# Editing an antibody against an archaeal DUF2283 protein

A tyrosine flanked by aspartates sits in a loop of our target, a DUF2283 domain-containing protein from Archaea. That loop and the nearby strands form the site addressed by our binder, an antibody Fv.

Target sequence: MDVKTKIYYDKDYDQLLISQKQENEKIKHNFMFDDFTISLTGSGKIVAIEVFSASEYLDEMGINSKTLENIQSAEIIIEPKRDFIFIGFMIHSNLITKEGQIRVPLATLPRDYIKA

Starting antibody: VH: QVQLVQSGAEVKKPGSSVKVSCKASGGTFDNSANSWVRQAPGQGLEWMGGIIPYFDMTNYAQKFQGRVTITADESTSTAYMELSSLRSEDTAVYYCARNDGPTLGGILRYWGRGTLVTVSS VL: DIQMTQSPSTLSASVGDRVTITCRASEGIKRPPAWYQQKPGKAPKLLIYKDSNLESGVPSRFSGSRSGTEFTLTISSLQPDDFATYYCQQRSGPQVTFGGGTKVEIK

Folding the sequences together gives this model.
Amino acid sequence: MDVKTKIYYDKDYDQLLISQKQENEKIKHNFMFDDFTISLTGSGKIVAIEVFSASEYLDEMGINSKTLENIQSAEIIIEPKRDFIFIGFMIHSNLITKEGQIRVPLATLPRDYIKA
Amino acid sequence: QVQLVQSGAEVKKPGSSVKVSCKASGGTFDNSANSWVRQAPGQGLEWMGGIIPYFDMTNYAQKFQGRVTITADESTSTAYMELSSLRSEDTAVYYCARNDGPTLGGILRYWGRGTLVTVSS
Amino acid sequence: DIQMTQSPSTLSASVGDRVTITCRASEGIKRPPAWYQQKPGKAPKLLIYKDSNLESGVPSRFSGSRSGTEFTLTISSLQPDDFATYYCQQRSGPQVTFGGGTKVEIK
């Protein structure tokens, strides 16, 4: 199945949800880190991210509330690195594309659950 | 206007399972979080977990991890909560609730009327 | 998990009284709490979200506030329709908790 990145912004709570979860996958664990929650399958694959206070957290990347309220599509890349998990994304909004990244230090996550 | 219609009351024996349904009408089913909250007689509210159908994303309260399964059927706009290995202390009213957005544990703006599940020998 | 300590558990009051119900989180929370009203035999009803926002149709005598880890629901002048049980709700991380409830009874 060709599953595109699903993205939704809840303006009432200023929360951004991004998912690449496939229909045959099950979320087994959810971990909160700072202003976001990372969702993992039983095999340790990171499949979803919730960003709380999204307009505040992402503002330094030029992703403000207007961009978040007008999201049309997104692409996301989740890559494990030596000391962190890299989460790169592109948000397409009103003919404008904004790029952002989130870096999750591995030291802040339970080591037994990280298998990106 | 969002309305939530829950399945009827059930009487169950210890060790069995129960599956409660919650059919939504109005609003956007796929992008809304469906949550389950129970209330034992004379007790407070206890969150059990929820699902965001659009993302097929679930989150369960630690107390119920391993015994609860929450699913959704987008084609019928219906969410389900199944609780297994029932005990007498699982006797409670089980509510479904929804908010307008895909935030698990956000506002529970819309509530069903509840489903009484009685677990007795 | 974050514990929510709601107080008082029971409150006796007369019509016209100012009523204050408090929830305290065991640690700092970044997400605004919500408040619910529940009458006997009925489902809970949302009153306040995002600390102080009134849900549509909720009378202005209800208000919410926050100071640090303490969250307060106030009824400025209690009315007969307000005798009910009140619950706070919070989410911080993957778990959701309700306070233990406050039953507001006629004095």

Numbering runs sequentially along each chain rather than following an antibody scheme. Antibody residues are marked VH or VL, and all others belong to the target. Every structure and effect here is computed, with no measurement behind it.

## 1. VH positions 52 and 54

Do leucine in place of VH Ile52 and tryptophan in place of VH Tyr54 leave the starting design's predicted affinity intact? No, it drops.

In CDR-H2, VH Ile52 only grazes Leu17, while VH Tyr54 rests against Lys6 and forms a backbone hydrogen bond with it. The edited antibody cannot be placed reliably on the target, so its contacts are unknown and neither edit can be singled out.

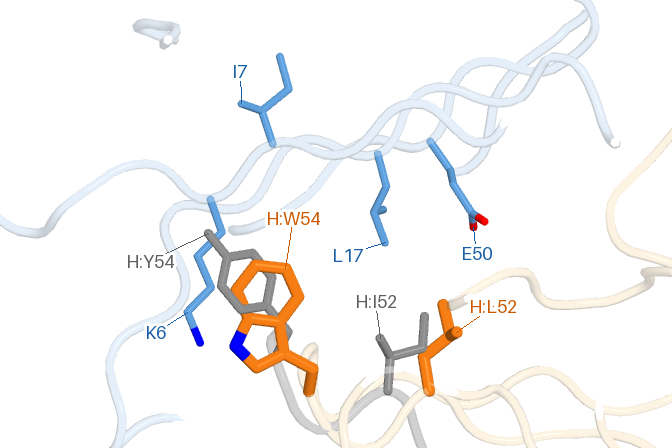
Leucine in place of VH Ile52 and tryptophan in place of VH Tyr54 near Lys6, Ile7 and Leu17, with old side chains gray, new ones orange and target residues blue. Dashes in these pictures mark polar contacts in a single prediction; only those that persist from model to model count as bonds in the text.

## 2. VH position 54 and VL position 94

Suppose we can only afford designs expected to improve binding: does one with arginine in place of both VH Tyr54 and VL Pro94 qualify? It doesn't; predicted binding goes down.

VL Pro94, in CDR-L3, originally lies against Asn30. Arginine there could loosen the loop, and at VH 54 it could repel Lys6. With no trustworthy pose for this design, both ideas remain guesses.

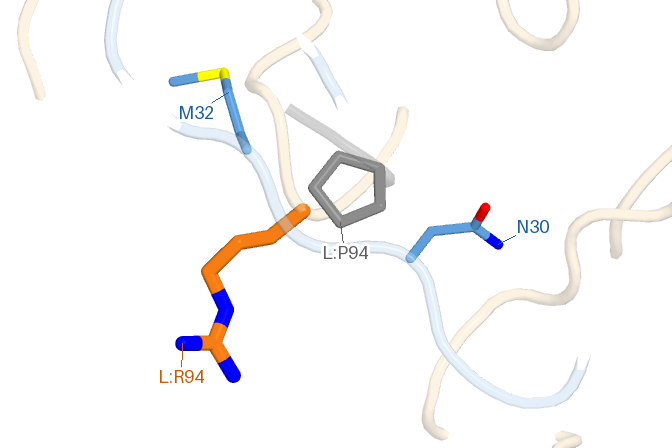
Arginine in place of VL Pro94, overlaid on the earlier pose beside Asn30 and Met32.

## 3. VH position 54

Is a design with glutamate in place of VH Tyr54 predicted to bind less well than the best design so far? Yes, less well.

An acid might seem a natural partner for Lys6, but the pose is again too uncertain to show any pairing. Because this edit comes alone, we can say that glutamate is a poorer fit here than tyrosine.

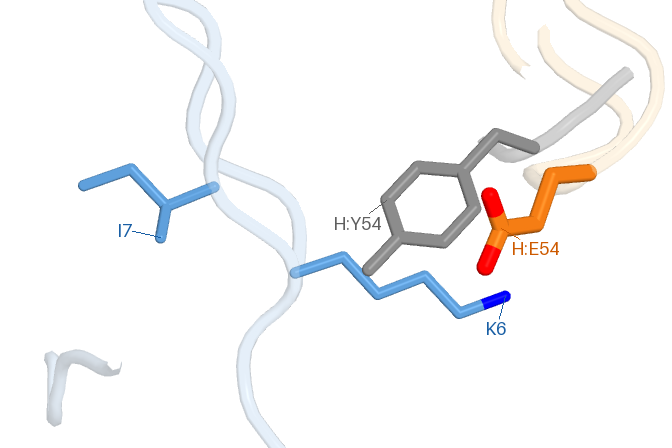
Glutamate in place of VH Tyr54, overlaid on the earlier pose beside Lys6 and Ile7.

## 4. VH position 55 and VL position 31

With methionine in place of VH Phe55 and asparagine in place of VL Arg31, does the antibody bind more tightly? No, predicted binding is essentially unchanged, and we keep the starting design.

VH Phe55 spreads across Lys6, Tyr8, Leu17 and Ser19 on the target's strands. Methionine loses Tyr8 but holds the rest, suggesting that a long, flexible hydrophobic chain can substitute for the ring. In CDR-L1, asparagine gives up the arginine's contact with Phe52 and merely brushes Tyr13 and Ser53.

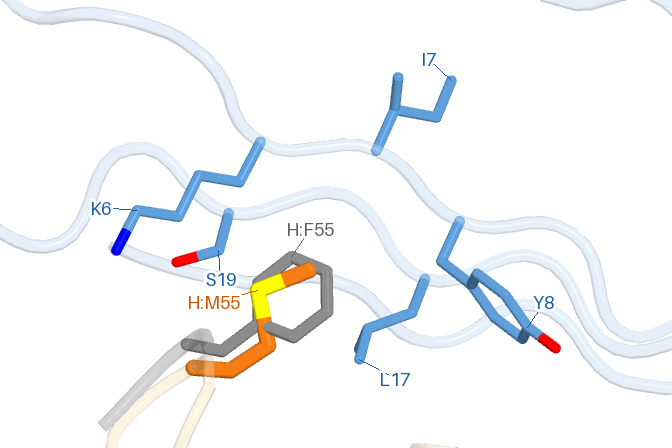
Methionine in place of VH Phe55, with Lys6, Ile7, Tyr8, Leu17 and Ser19.

## 5. VH position 101

Does arginine in place of VH Gly101 reduce the computed affinity? No, it raises it, and this becomes the best design so far.

The CDR-H3 glycine has no side chain and hardly reaches Tyr8 or Asp10. Arginine forms salt bridges with Asp10 and Asp12 and also leans on Asp12. The likely benefit is a positive charge delivered to an acidic patch.

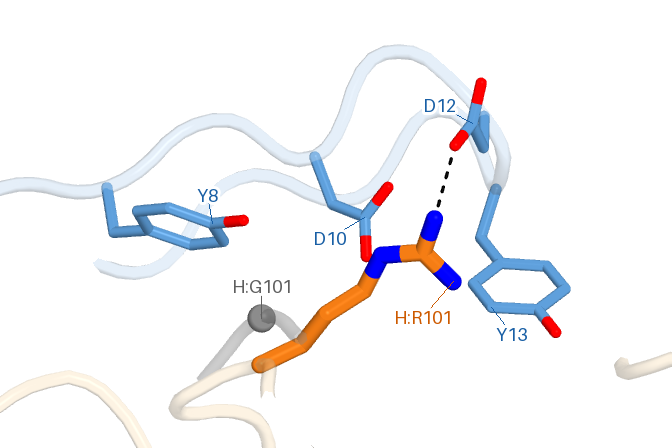
Arginine in place of VH Gly101, with Tyr8, Asp10, Asp12 and Tyr13.

## 6. VH positions 54 and 104

Does affinity survive isoleucine in place of VH Tyr54 together with methionine in place of VH Leu104? No, it is predicted to fall, so both are set aside.

Isoleucine keeps the backbone hydrogen bond to Lys6 but loses the packing against it. In CDR-H3, methionine settles against Thr37 and Glu50, which leucine only skims. One contact is traded for others, and we cannot tell which edit causes the decline.

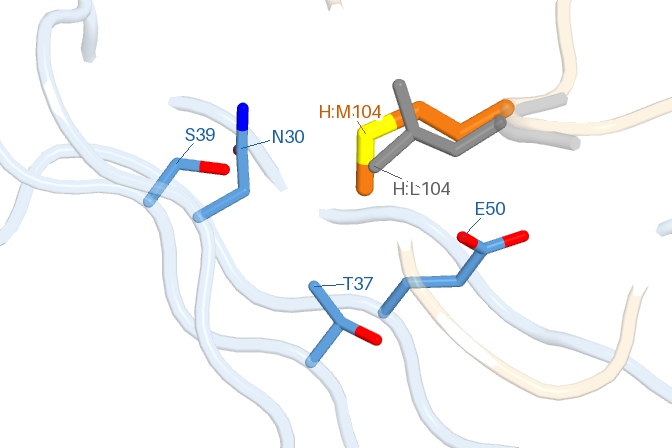
Methionine in place of VH Leu104, with Asn30, Thr37, Ser39 and Glu50.

## 7. VH position 55

If only a predicted gain earns a place, does isoleucine in place of VH Phe55 qualify? It doesn't; modelled binding falls sharply.

In the best design so far, the ring covers Lys6, Ile7, Tyr8, Leu17 and Ser19. Isoleucine retains only Leu17. Being hydrophobic is evidently not enough: this shorter, branched side chain seems to lack the reach of phenylalanine or methionine.

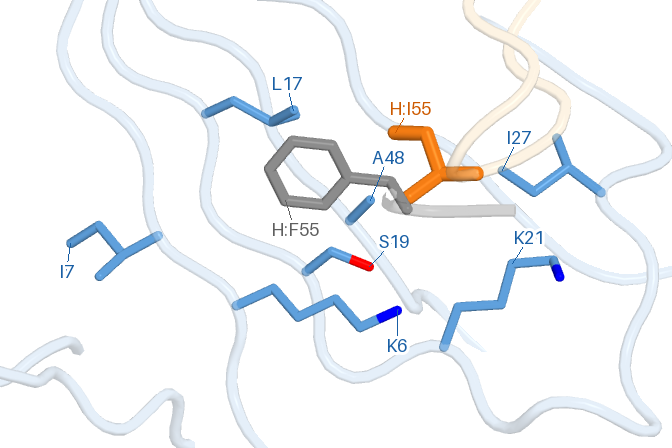
Isoleucine in place of VH Phe55, with target residues including Lys6, Ile7, Leu17 and Ser19.

## 8. VH position 106 and VL position 92

Do valine in place of VH Gly106 and asparagine in place of VL Ser92 make the antibody bind less well? No, it is predicted to bind better, and both are carried forward.

Valine gives CDR-H3 a nonpolar contact with Tyr13, where glycine has no lasting one. Asparagine lies against Met32, which serine scarcely meets. Meanwhile, the salt bridge to Glu50 passes from VL Arg31 back to VL Arg91, its partner in the starting design, and VH Arg101 stops leaning on Asp12. Either added contact, or both, could explain the gain.

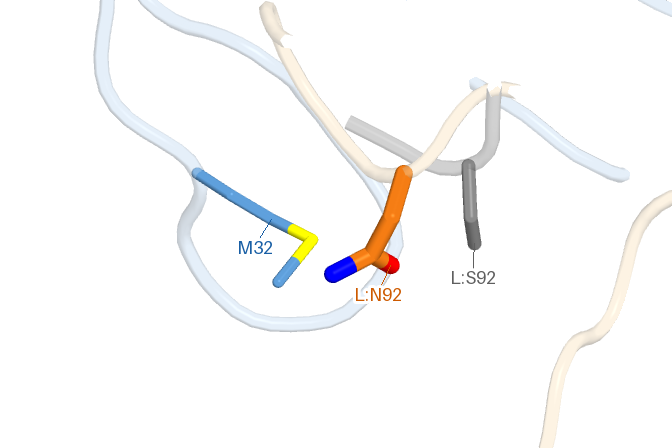
Asparagine in place of VL Ser92, beside Met32.

## 9. VH position 101 and VL position 91

Is binding tighter with proline in place of VH Arg101 and leucine in place of VL Arg91? No, the prediction is about the same, so both arginines stay.

The salt bridges to Asp10, Asp12 and Glu50 vanish. Proline rests on Asp10 and Tyr13, while leucine makes no lasting contact. VH Thr103 gains hydrogen bonds to Gln15 and Glu50, but VH Thr58 loses its bond to Asn30, VH Val106 leaves Tyr13, and VH Asp100 approaches the like-charged Asp10. The contacts do not readily explain the tie, though it suggests these salt bridges are replaceable.

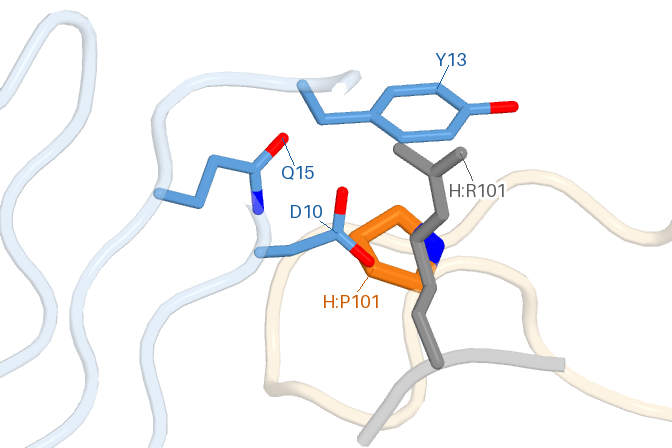
Proline in place of VH Arg101 near Asp10, Tyr13 and Gln15, with the old antibody overlaid on the new pose.

## 10. VH positions 52 and 54

Do leucine in place of VH Ile52 and glutamine in place of VH Tyr54 lower the expected affinity? Yes, they lower it, and neither is kept.

Leucine, like isoleucine, only grazes Leu17. Glutamine preserves the backbone bond to Lys6 without packing against it, and neighbouring VH Phe55 loses touch with Ile7. The pair may subtly alter how CDR-H2 sits.

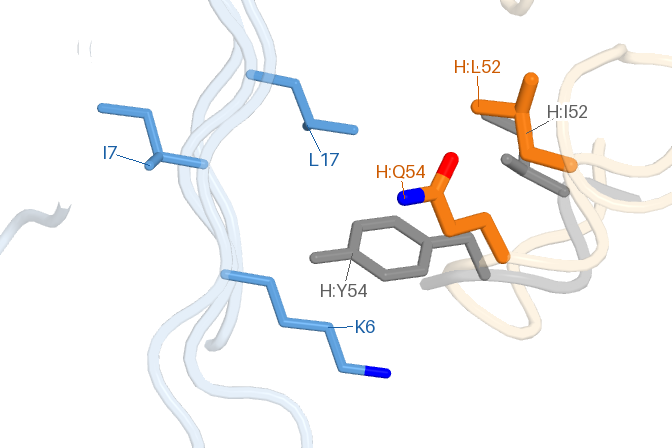
Leucine in place of VH Ile52 and glutamine in place of VH Tyr54, with Lys6, Ile7 and Leu17.

## 11. VH position 55

Does glutamine in place of VH Phe55 leave predicted affinity intact? No, it drops steeply.

Glutamine offers a hydrogen bond to Ser19 in exchange for all of the ring's packing. The pose shifts, VH Tyr54 and VH Asp56 lose their backbone bonds to Lys6 and Lys21, and VH Met57 leaves Ile27. Glutamine is about as long as methionine, so this position appears to need nonpolar character as well as reach.

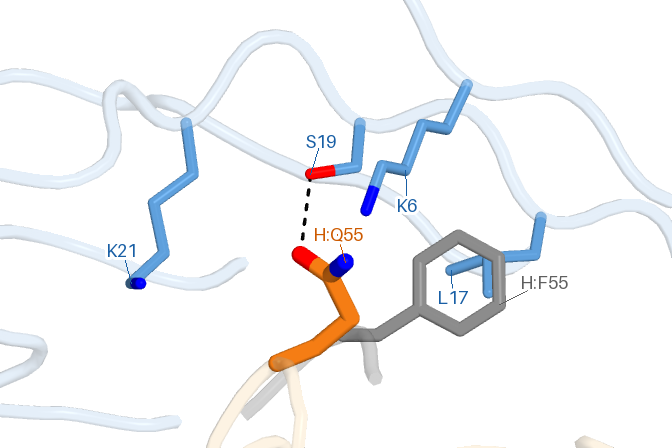
Glutamine in place of VH Phe55 near Lys6, Leu17, Ser19 and Lys21, with the old antibody overlaid on the new pose.

## 12. VH positions 54 and 57

On a budget reserved for improvements, do asparagine in place of VH Tyr54 and isoleucine in place of VH Met57 qualify? They do; predicted binding goes up, and both join the best design so far.

Asparagine keeps only the backbone bond to Lys6, so the tyrosine's packing is not indispensable. Isoleucine holds Leu17 and Ile27 but releases Ala48. Elsewhere, VH Arg101 leans on Asp12 again, while VL Asn92 leaves Met32 and VL Pro94 leaves Thr37. These mostly lost contacts do not explain the gain. A better loop shape is possible, but neither edit is tested alone.

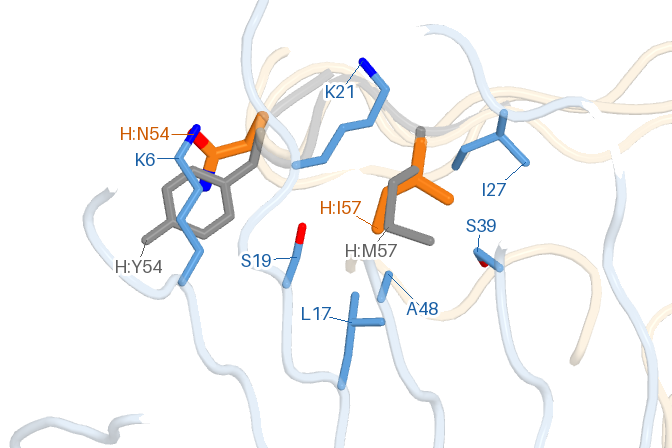
Asparagine in place of VH Tyr54 and isoleucine in place of VH Met57, with target residues including Lys6, Leu17, Ile27 and Ala48.

## 13. VH positions 34 and 102

With isoleucine in place of VH Asn34 and methionine in place of VH Pro102, does the antibody bind less well? No, its computed binding improves, and we keep both.

VH 34, in CDR-H1, has no stable target contact before or after. Methionine preserves the proline's packing on Tyr8 and adds a backbone hydrogen bond to it. Proline lacks a backbone NH, so replacing it plausibly allows that bond, although an indirect contribution from VH Ile34 cannot be excluded.

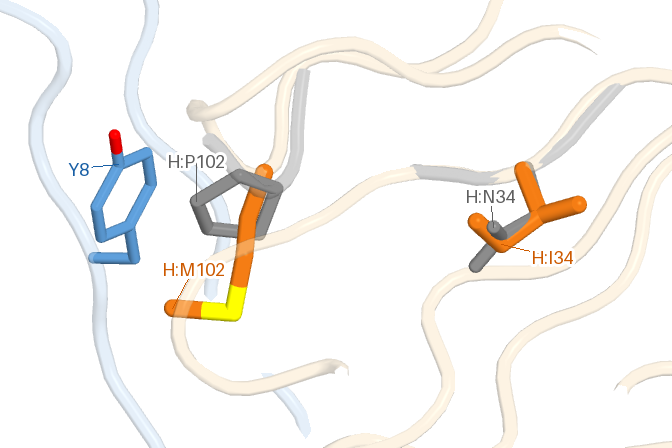
Isoleucine in place of VH Asn34 and methionine in place of VH Pro102, with Tyr8.

## 14. VH position 28 and VL position 31

Do serine in place of VH Thr28 and phenylalanine in place of VL Arg31 tighten binding? No, predicted binding is essentially level, and neither is adopted.

Neither residue at VH 28 engages the target consistently. Phenylalanine meets Tyr13 and Phe52, as the arginine now does, but cannot copy its hydrogen bond to Gln15. VL Asn92 regains Met32, and these small changes may cancel.

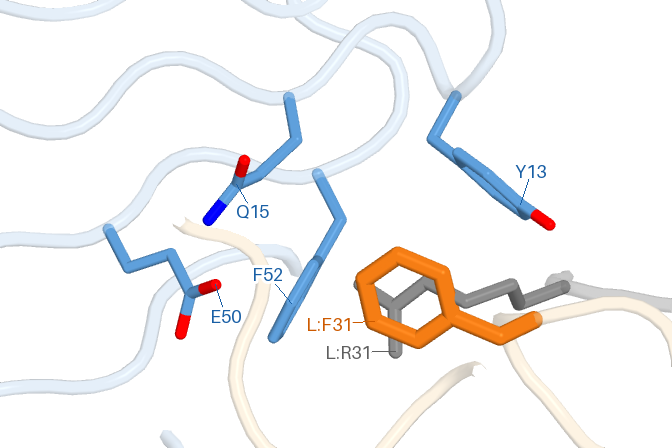
Phenylalanine in place of VL Arg31, with Tyr13, Gln15, Glu50 and Phe52.

## What this target wants

Design 13 is the best overall, with a confidently modelled interface and far better predicted binding than the start. It carries VH Ile34, Asn54, Ile57, Arg101, Met102 and Val106, plus VL Asn92.

Final antibody: VH: QVQLVQSGAEVKKPGSSVKVSCKASGGTFDNSAISWVRQAPGQGLEWMGGIIPNFDITNYAQKFQGRVTITADESTSTAYMELSSLRSEDTAVYYCARNDRMTLGVILRYWGRGTLVTVSS VL: DIQMTQSPSTLSASVGDRVTITCRASEGIKRPPAWYQQKPGKAPKLLIYKDSNLESGVPSRFSGSRSGTEFTLTISSLQPDDFATYYCQQRNGPQVTFGGGTKVEIK

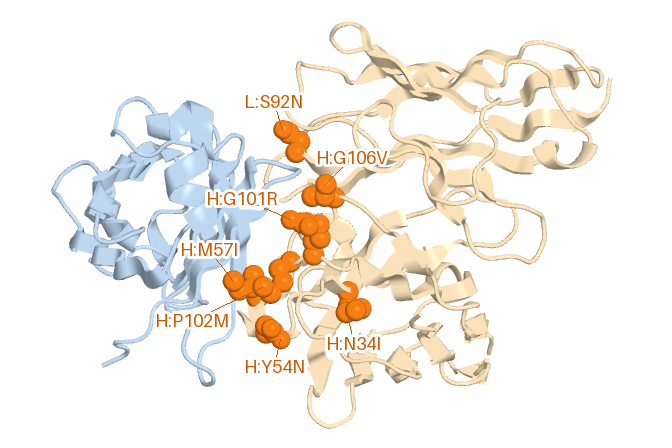
The final complex, with the target pale blue, the antibody pale orange and side chains that differ from the start as orange spheres.

Most clearly, the predictions favor a broad or long nonpolar side chain at VH 55, covering the strands around Leu17. Phenylalanine serves, and methionine appears tolerated. Around it, the best design has hydrophobic VH Ile57 on Leu17 and Ile27, with backbone bonds from VH 54, 56 and 58 to Lys6, Lys21 and Asn30.

In CDR-H3, they favor arginine over glycine at VH 101, facing Asp10 and Asp12, although proline ties when paired with VL Leu91. Improved designs also bring a backbone bond from VH 102 to Tyr8 and nonpolar packing from VH 106 on Tyr13, each alongside a second edit. VL Lys30 and VL Arg91 pair with Asp35 and Glu50, while VL 31 seems permissive.

The predictions argue against short branched or polar side chains at VH 55 and against glutamate at VH 54. Other replacements at VH 54 call for caution, since the only design that improves with one combines asparagine there with VH Ile57.